Changing a nanobody against an acyl carrier protein

The target is an acyl carrier protein from Cyanophyceae: MSNQPLTTLEKSTITSEIVSLILANVRDIAEEQDIEISDNLDENTPLFGKHGLFDSLGLVSLVVAVEEAIADKYGVTVSLADEKAMSQKHSPYRNISSLAEYASSLIPTET

The starting nanobody, numbered sequentially along its chain: QVQLQESGGGLVQPGGSLRLSCAASGTDYDIFLQGWYRQAPGKERELVASILSLGKMNYAESVEGRFTISRDNVKNTLYLQMNSLKPEDTAMYYCRDLFFDSWGQGTQVTVSS

The two are predicted to dock like this:
């Protein structure tokens, strides 16, 4: 078993922080684009598709904003839109939670 | 909703070639992270080739040098040129757009004598 209890807790905390980063950026982009969002916006809110919050332009804007926020907060450069994302069995872009989990997996957690 | 339709599969002898097409419809904005995947019987679906924003292309090691991915943004169509086909390339081939998490129905490629 390769996982340590502290490493697992640390990863869970990072994922929660990234959910908060994404939610904040979703609100900012929706305001800029005059998209109405409900008070019930949460990590299960769909990001894409016919019933998702954004069209393709909004998704690109969100991806860029989240990558910048991760660089600011964690000091690492990540790409959320590359071949590693294409290799995921399930799309990272399904909802805020899946994007946060994918982004968290890209952040080093070495001791 | 983006709808994806694959075509161009078929039966071909080893060493032959096929060109797959994936036509996309249903949205005004075309972007971005698109790829071809394949699934052989009893195996998991695997990424074969992808084309990213800015046109960067990636290939699975097993097909590099033999397959070429390309995109026509005017026709909103993704292509996979498959050369030097081997029996191991036999699979159902799917296209995918990652942002819309859309899959096509698949097109069968069978490489057999």
């Amino acid at each position: 078993m390769s996982n340590q209890p502290l490493t697992t807790l640390e990863k869970s905390t990072i994922t929660s922080e990234i959910v908060s980063l994404i939610l904040a950026n979703v609100r900012d982009i929706a305001e800029e684009q005059d998209i109405e969002i409900s008070d019930n916006l949460d990590e299960n809110t769909p990001l894409f598709g016919k019933h998702g919050l954004f069209d393709s332009l909004g998704l690109v804007s969100l991806v860029v904003a989240v990558e910048e926020a991760i660089a600011d907060k964690y000091g690492v450069t990540v790409s959320l839109a590359d071949e590693k994302a294409m290799s995921q069995k399930h799309s990272p872009y399904r909802n805020i939670s899946s994007l946060a989990e994918y982004a968290s997996s890209l952040i080093p957690t070495e001791t | 909703q983006v709808q994806l339709q694959e075509s161009g599969g078929g039966l071909v002898q080893p060493g032959g070639s096929l060109r797959l097409s994936c036509a996309a419809s249903g949205t005004d904005y075309d972007i971005f992270l698109q790829g071809w995947y394949r699934q052989a019987p009893g195996k998991e679906r695997e990424l074969v080739a992808s084309i990213l924003s800015l046109g960067k292309m990636n290939y699975a090691e097993s097909v590099e040098g033999r397959f070429t991915i390309s995109r026509d943004n005017v026709k909103n169509t993704l292509y996979l040129q498959m050369n030097s086909l081997k029996p191991e390339d036999t699979a159902m081939y799917y296209c995918r757009d990652l942002f819309f998490d859309s899959w096509g129905q698949g097109t069968q490629v069978t490489v057999s004598s």

All structures and binding outcomes here come from computation, not measurement.

Does changing the binder's Ser53 to Leu make it bind better or worse? Far better, the model predicts. The starting design has no reliable placement on the target, whereas Leu53, in CDR2, settles against the target's Val63 and Ala81. A greasy side chain probably anchors to this nonpolar patch as a small, polar serine cannot. This variant becomes the reference, the best design so far, on which further changes are made.

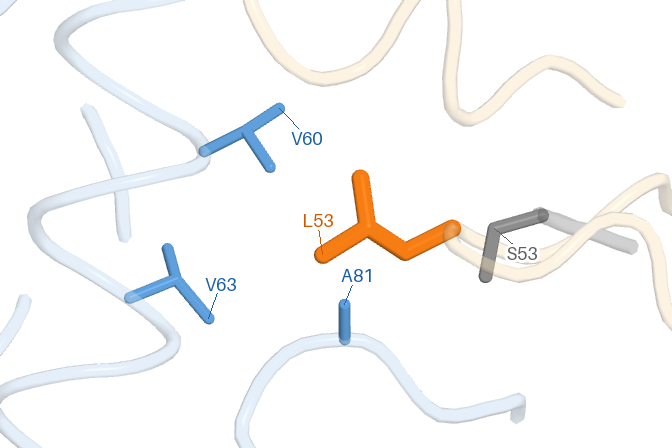
Ser53 to Leu, with the old side chain gray, the new one orange and the target's Val60, Val63 and Ala81 blue. In every panel, a dashed line is a polar contact in that particular model; a bond that most other predictions lack is treated as absent in the text.

Which way does binding move with Asp101 to Lys in CDR3? Downward, by prediction. Asp101 rests against the target's Ser91, but lysine finds no lasting partner. The binder shifts, gaining contacts with the target's Phe48 to Lys50 loop while losing others at Ser56 and Ala81. The reversed charge may be unwelcome near the target's Lys89.

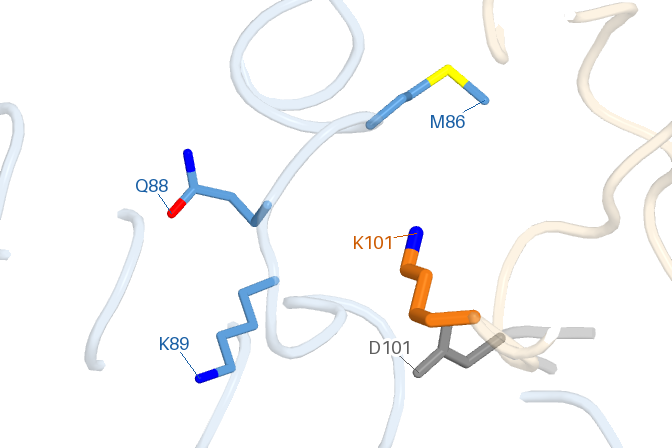
Asp101 to Lys near the target's Met86, Gln88 and Lys89, with the old binder laid onto the new pose.

Does Tyr29 to Phe, in CDR1, make a weaker binder? Not weaker, just equivalent in the model. Removing the hydroxyl costs this position its contact with the target's Asp55. The binder's Asp30 also loses a backbone hydrogen bond with the target's Ser56, while its Asp101 gains one to Ser91 and its Asn58 meets Glu83. The Asp55 contact seems dispensable, and Tyr29 stays.

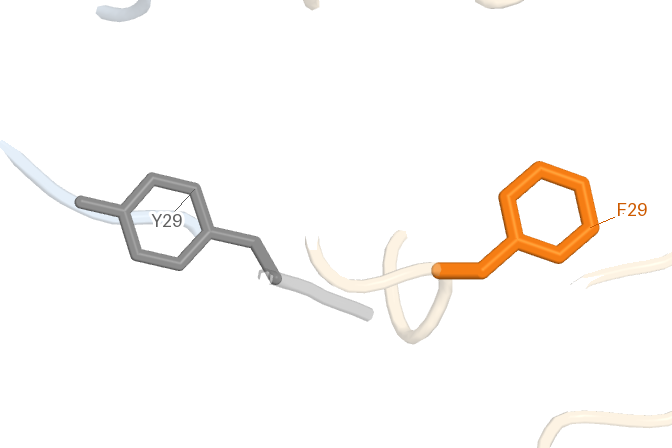
Tyr29 to Phe, with the old binder laid onto the new pose and no target residue close enough to draw.

Does Leu98 to Tyr, in CDR3, tend to improve or spoil binding? It is predicted to spoil it badly. Leu98 nestles among the target's Ala85, Met86, Ser91, Pro92 and Tyr93 and makes a backbone hydrogen bond to Ser91. With tyrosine, the model cannot place the binder reliably. The pocket is probably too tight for a large, rigid ring.

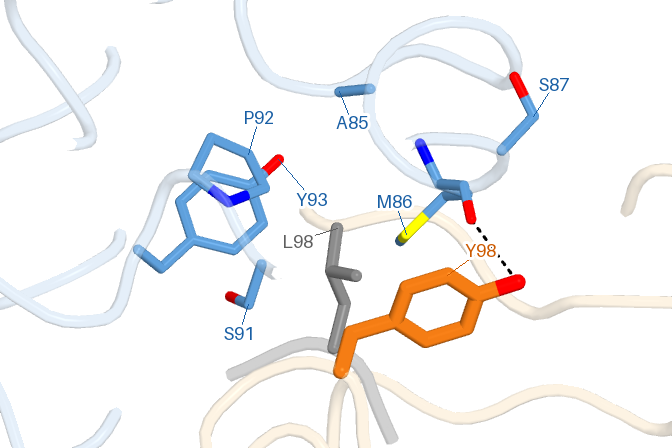
Leu98 to Tyr beside the target's Ala85, Met86, Ser87, Ser91, Pro92 and Tyr93.

Would a Leu98 to Val variant bind better or worse than the reference? Worse; predicted binding drops. Valine keeps the hydrogen bond and still touches the target's Met86 and Ser91, but falls short of Ala85, Pro92 and Tyr93. The binder's Phe32 and Tyr37 also lose contact with Ser56 and Met86, respectively. Being nonpolar is apparently not enough if the side chain leaves the pocket partly empty.

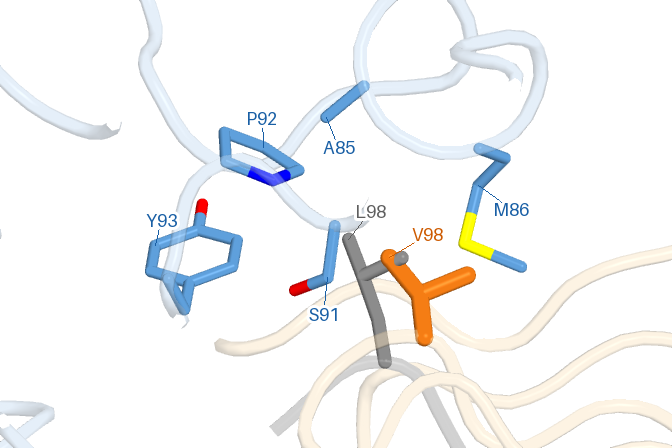
Leu98 to Val among the target's Ala85, Met86, Ser91, Pro92 and Tyr93.

In which direction does Leu98 to Lys take binding? Steeply downward, according to the model, which again finds no dependable arrangement of the complex. Lysine has the reach that valine lacks, but burying its charge in leucine's largely nonpolar pocket would be costly. Both size and chemistry appear to matter here, and Leu98 stays.

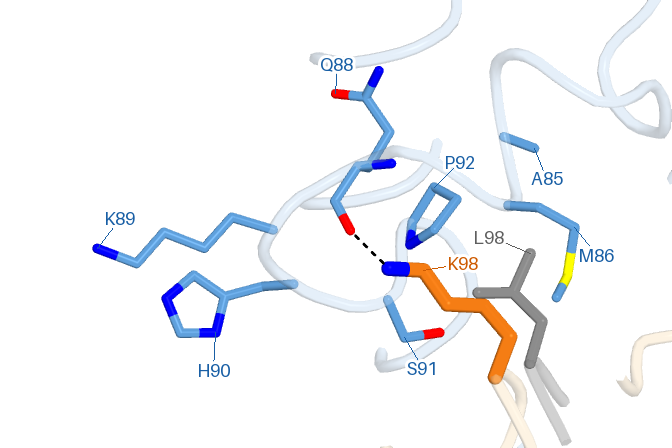
Leu98 to Lys with the target's Ala85, Met86 and Gln88 through Pro92.

Is binding weaker with Phe99 to Asp, one position along CDR3? No, it is computed to be about the same. Phe99 lies against the target's Phe48, Leu59, Val60 and Tyr93, and aspartate keeps only Phe48. The binder's Leu33 also loses Ala81 and Met86. However, its Leu52, Leu53 and Leu54 pick up Glu83, Leu59 and Val60, respectively, so CDR2 may be compensating. The change is not kept.

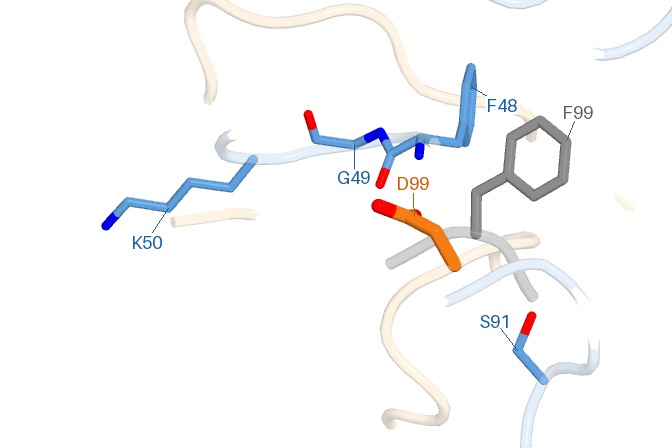
Phe99 to Asp near the target's Phe48, Gly49, Lys50 and Ser91, with the old binder laid onto the new pose.

Does Phe99 to Thr help or harm binding? It seems to do neither in the prediction. Threonine likewise retains only the target's Phe48. Elsewhere, the binder's Leu52 gains the Met86 contact that Leu33 loses, and a hydrogen bond to Ser91 appears as one to Ser56 disappears. Since small polar residues can stand in for it, the phenylalanine ring probably contributes less than its contacts suggest. The reference is unchanged.

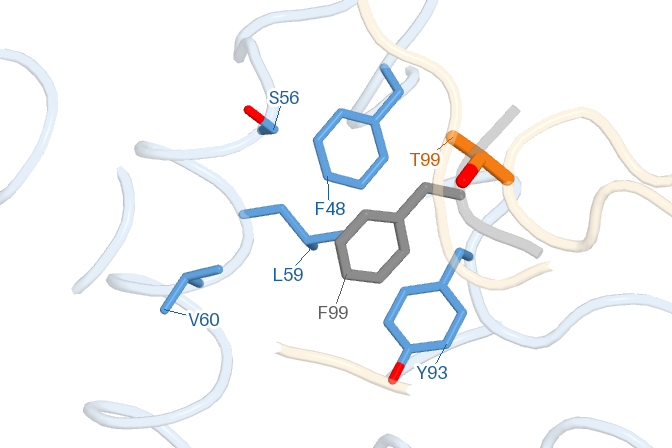
Phe99 to Thr with the target's Phe48, Ser56, Leu59, Val60 and Tyr93.

Is Asp101 to Ser better or worse than the reference? Neither; modelled binding is about the same. Serine gives up the contact with the target's Ser91, and the binder shifts with the same gains and losses seen for lysine. Those contacts therefore do not explain why only lysine does worse, and its positive charge or length is the likelier cause. Asp101 remains.

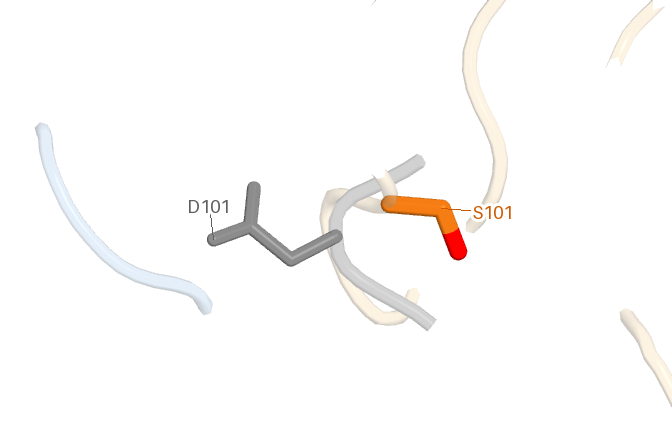
Asp101 to Ser, with the old binder laid onto the new pose and no target residue within drawing range.

What direction does binding take with Asn58 to Lys in CDR2? No clear change is predicted. Asn58 only grazes the target's Glu83, on a helix, while lysine lies against it more fully. Opposite charges might be expected to help, but no salt bridge appears, and water may screen the attraction. The variant is set aside.

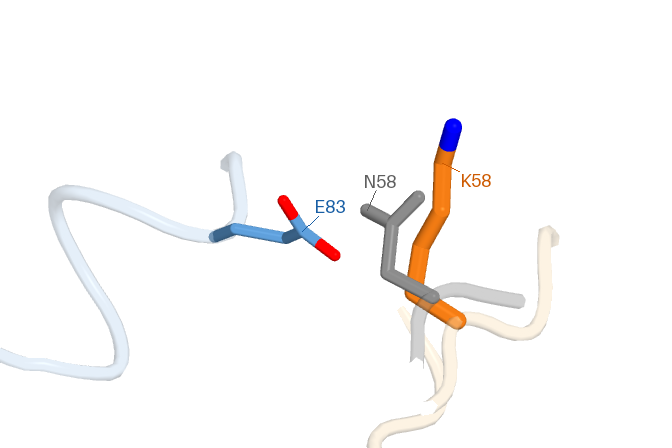
Asn58 to Lys next to the target's Glu83.

Does Tyr29 to Arg weaken the binder? Yes, weaker binding is predicted. Arginine leaves the target's Asp55 and merely brushes Phe48, Gly49, Gly52, Leu53 and Phe54. The binder moves, with its Phe32 gaining Phe48 and Met86 but its Leu33 losing Ala81 and Met86. Phenylalanine loses Asp55 without penalty, so the trouble may be trading an aromatic ring for a flexible, charged chain.

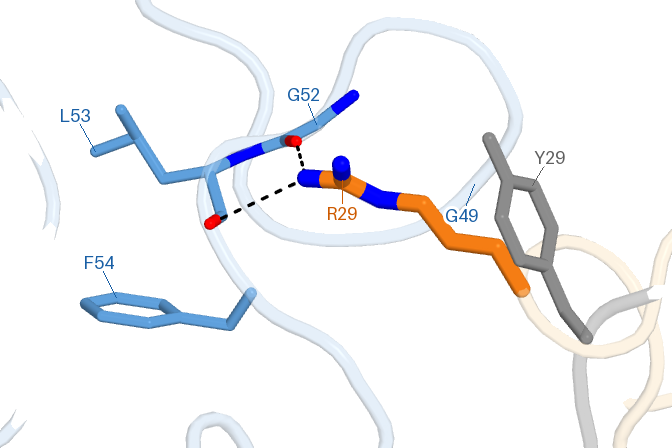
Tyr29 to Arg near the target's Gly49, Gly52, Leu53 and Phe54, with the old binder laid onto the new pose.

Does Asn58 to Tyr tend to improve or spoil binding? It improves it in the model. Tyrosine turns asparagine's glancing touch on the target's Glu83 into firm contact. Lysine reaches the same residue without benefit, so the advantage plausibly comes from a broad, rigid ring covering the glutamate's carbon chain. The reference now carries Leu53 and Tyr58.

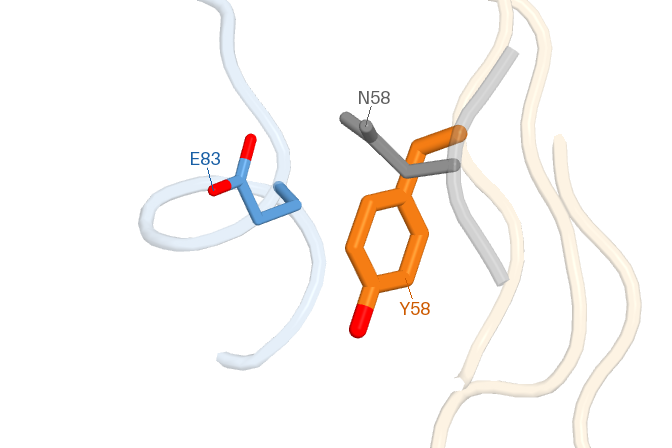
Asn58 to Tyr alongside the target's Glu83.

Would Leu53 to Arg bind better or worse than this reference? Far worse, by prediction. Here Leu53 touches the target's Val60 and Ala81, and with arginine the model no longer settles on a convincing complex. A long, charged side chain probably suits this nonpolar patch no better than the original serine does.

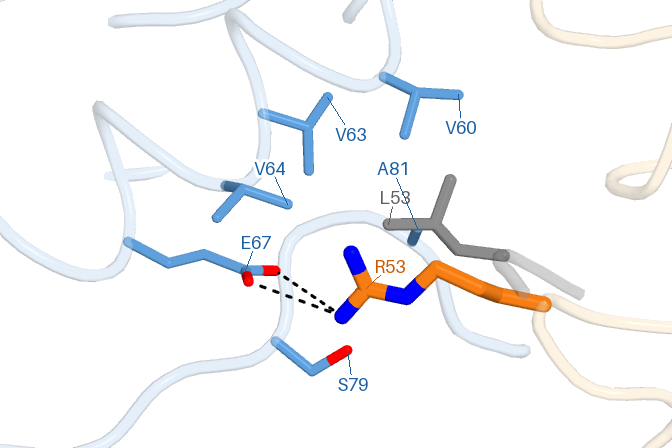
Leu53 to Arg with the target's Val60, Val63, Val64, Glu67, Ser79 and Ala81.

Which way does Tyr58 to Arg move binding? Computed binding goes down. Both residues lie against the target's Glu83, so the contacts alone do not account for the difference. Together with the lysine result, this suggests that an aromatic ring serves better here than a complementary charge. Tyr58 stays.

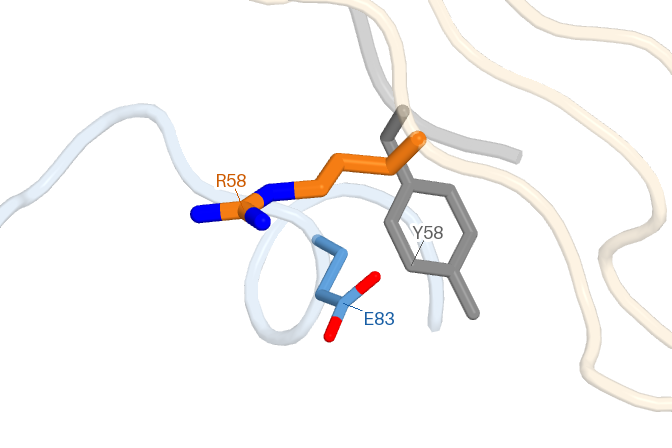
Tyr58 to Arg beside the target's Glu83.

Is the binder weaker after Phe100 to Ile in CDR3? Not weaker; the two are predicted to be comparable. Phe100 leans on the target's Gly49, whereas isoleucine makes no consistent contact. This touch on a loop seems to add little, though Phe100 is retained.

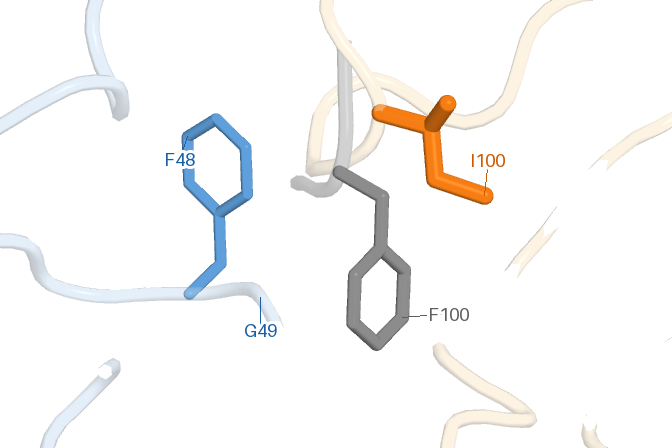
Phe100 to Ile near the target's Phe48 and Gly49.

Does Arg96 to Val, also in CDR3, help or harm binding? It harms predicted binding severely. Arg96 hydrogen bonds to the backbone of the target's Met86, Gln88 and Lys89, where a helix gives way to a loop. Valine is short, has no side-chain donors and keeps no stable contact. The binder shifts, and despite new contacts elsewhere, its Leu33, Tyr37 and Leu47 lose Ala81, Met86 and Glu83, respectively. Arginine likely acts as a clasp that sets the binder's orientation, and it stays.

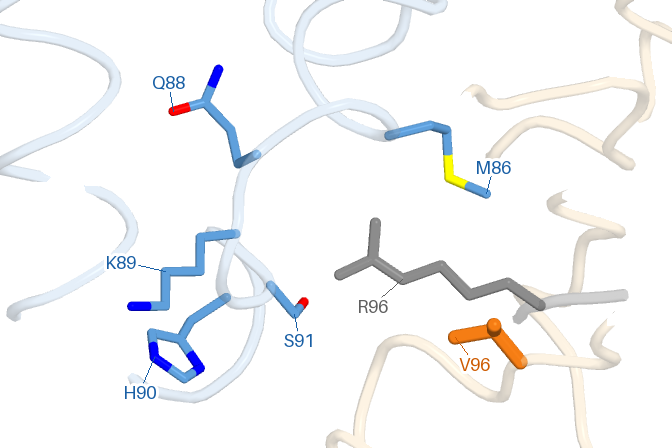
Arg96 to Val with the target's Met86, Gln88, Lys89, His90 and Ser91.

Does Phe99 to Leu bind better or worse than the reference? Better; modelled binding improves. Leucine touches the same target residues as phenylalanine does in this reference, Phe48, Leu59 and Tyr93, while the binder's Leu53 loses Val60. The contacts do not explain the gain. Leucine may fit more comfortably than the ring while preserving nonpolar contact that aspartate and threonine give up. Leu99 joins the reference.

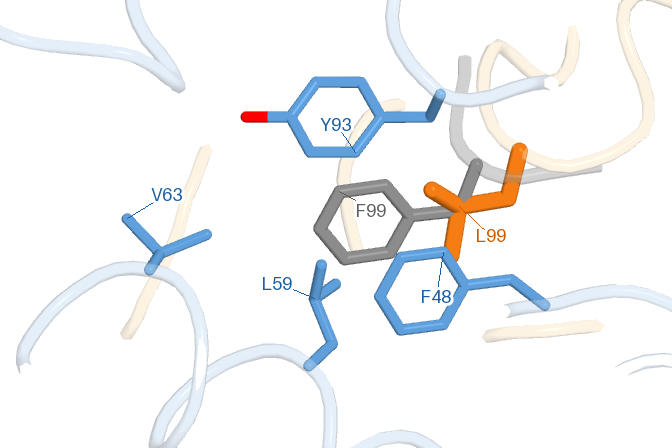
Phe99 to Leu among the target's Phe48, Leu59, Val63 and Tyr93.

Where does binding go with Leu53 to Gln? Sharply downward, the model predicts. Leu53 now touches the target's Leu59, Val63 and Ala81, and glutamine keeps only Ala81. The binder's Leu99 loses Leu59 and Tyr93 and its Phe100 loses Gly49, although Phe32 gains Tyr93 and Asp101 hydrogen bonds to His90. Glutamine is close to leucine in size, which points to polarity as the problem, in keeping with serine and arginine. Leu53 stays.

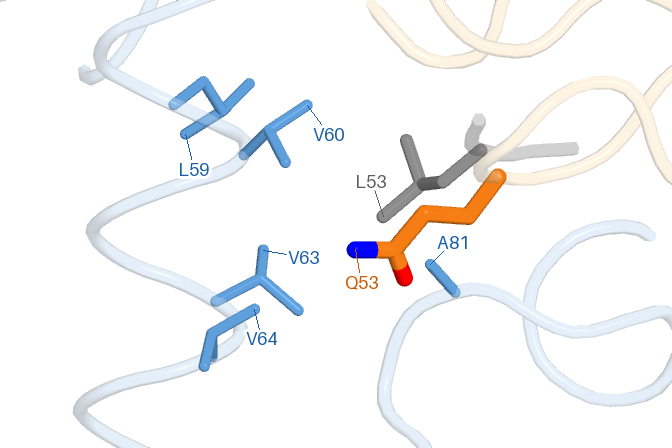
Leu53 to Gln with the target's Leu59, Val60, Val63, Val64 and Ala81.

The best design overall combines Ser53 to Leu, Asn58 to Tyr and Phe99 to Leu. It has a confidently modelled interface and is predicted to bind far better than the start.

Its sequence is: QVQLQESGGGLVQPGGSLRLSCAASGTDYDIFLQGWYRQAPGKERELVASILLLGKMYYAESVEGRFTISRDNVKNTLYLQMNSLKPEDTAMYYCRDLLFDSWGQGTQVTVSS

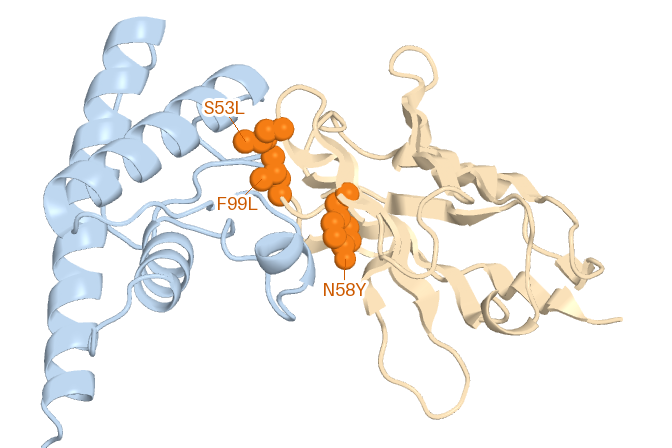
The whole final complex, with the target pale blue, the binder pale orange and the side chains that differ from the start as orange spheres.

The predictions favor a binder anchored at positions 53, 96 and 98. Position 53 wants a nonpolar side chain such as leucine against the target's Leu59, Val63 and Ala81. Position 96 wants arginine's hydrogen bonds to the backbone of Met86, Gln88 and Lys89. Position 98 wants leucine's size and greasiness in the pocket lined by Ala85, Met86, Ser91, Pro92 and Tyr93. Further predicted gains come from tyrosine at binder position 58, over the target's Glu83, and leucine at 99, against Phe48, Leu59 and Tyr93.

The binder's edges look more forgiving, accepting either tyrosine or phenylalanine at 29, isoleucine at 100 and serine at 101. The predictions argue against polar or charged residues at 53, a bulkier, shorter or charged residue at 98, and loss of Arg96. They also give no support to adding positive charge to meet this acidic target, since every lysine or arginine introduced leaves predicted binding unchanged or worse.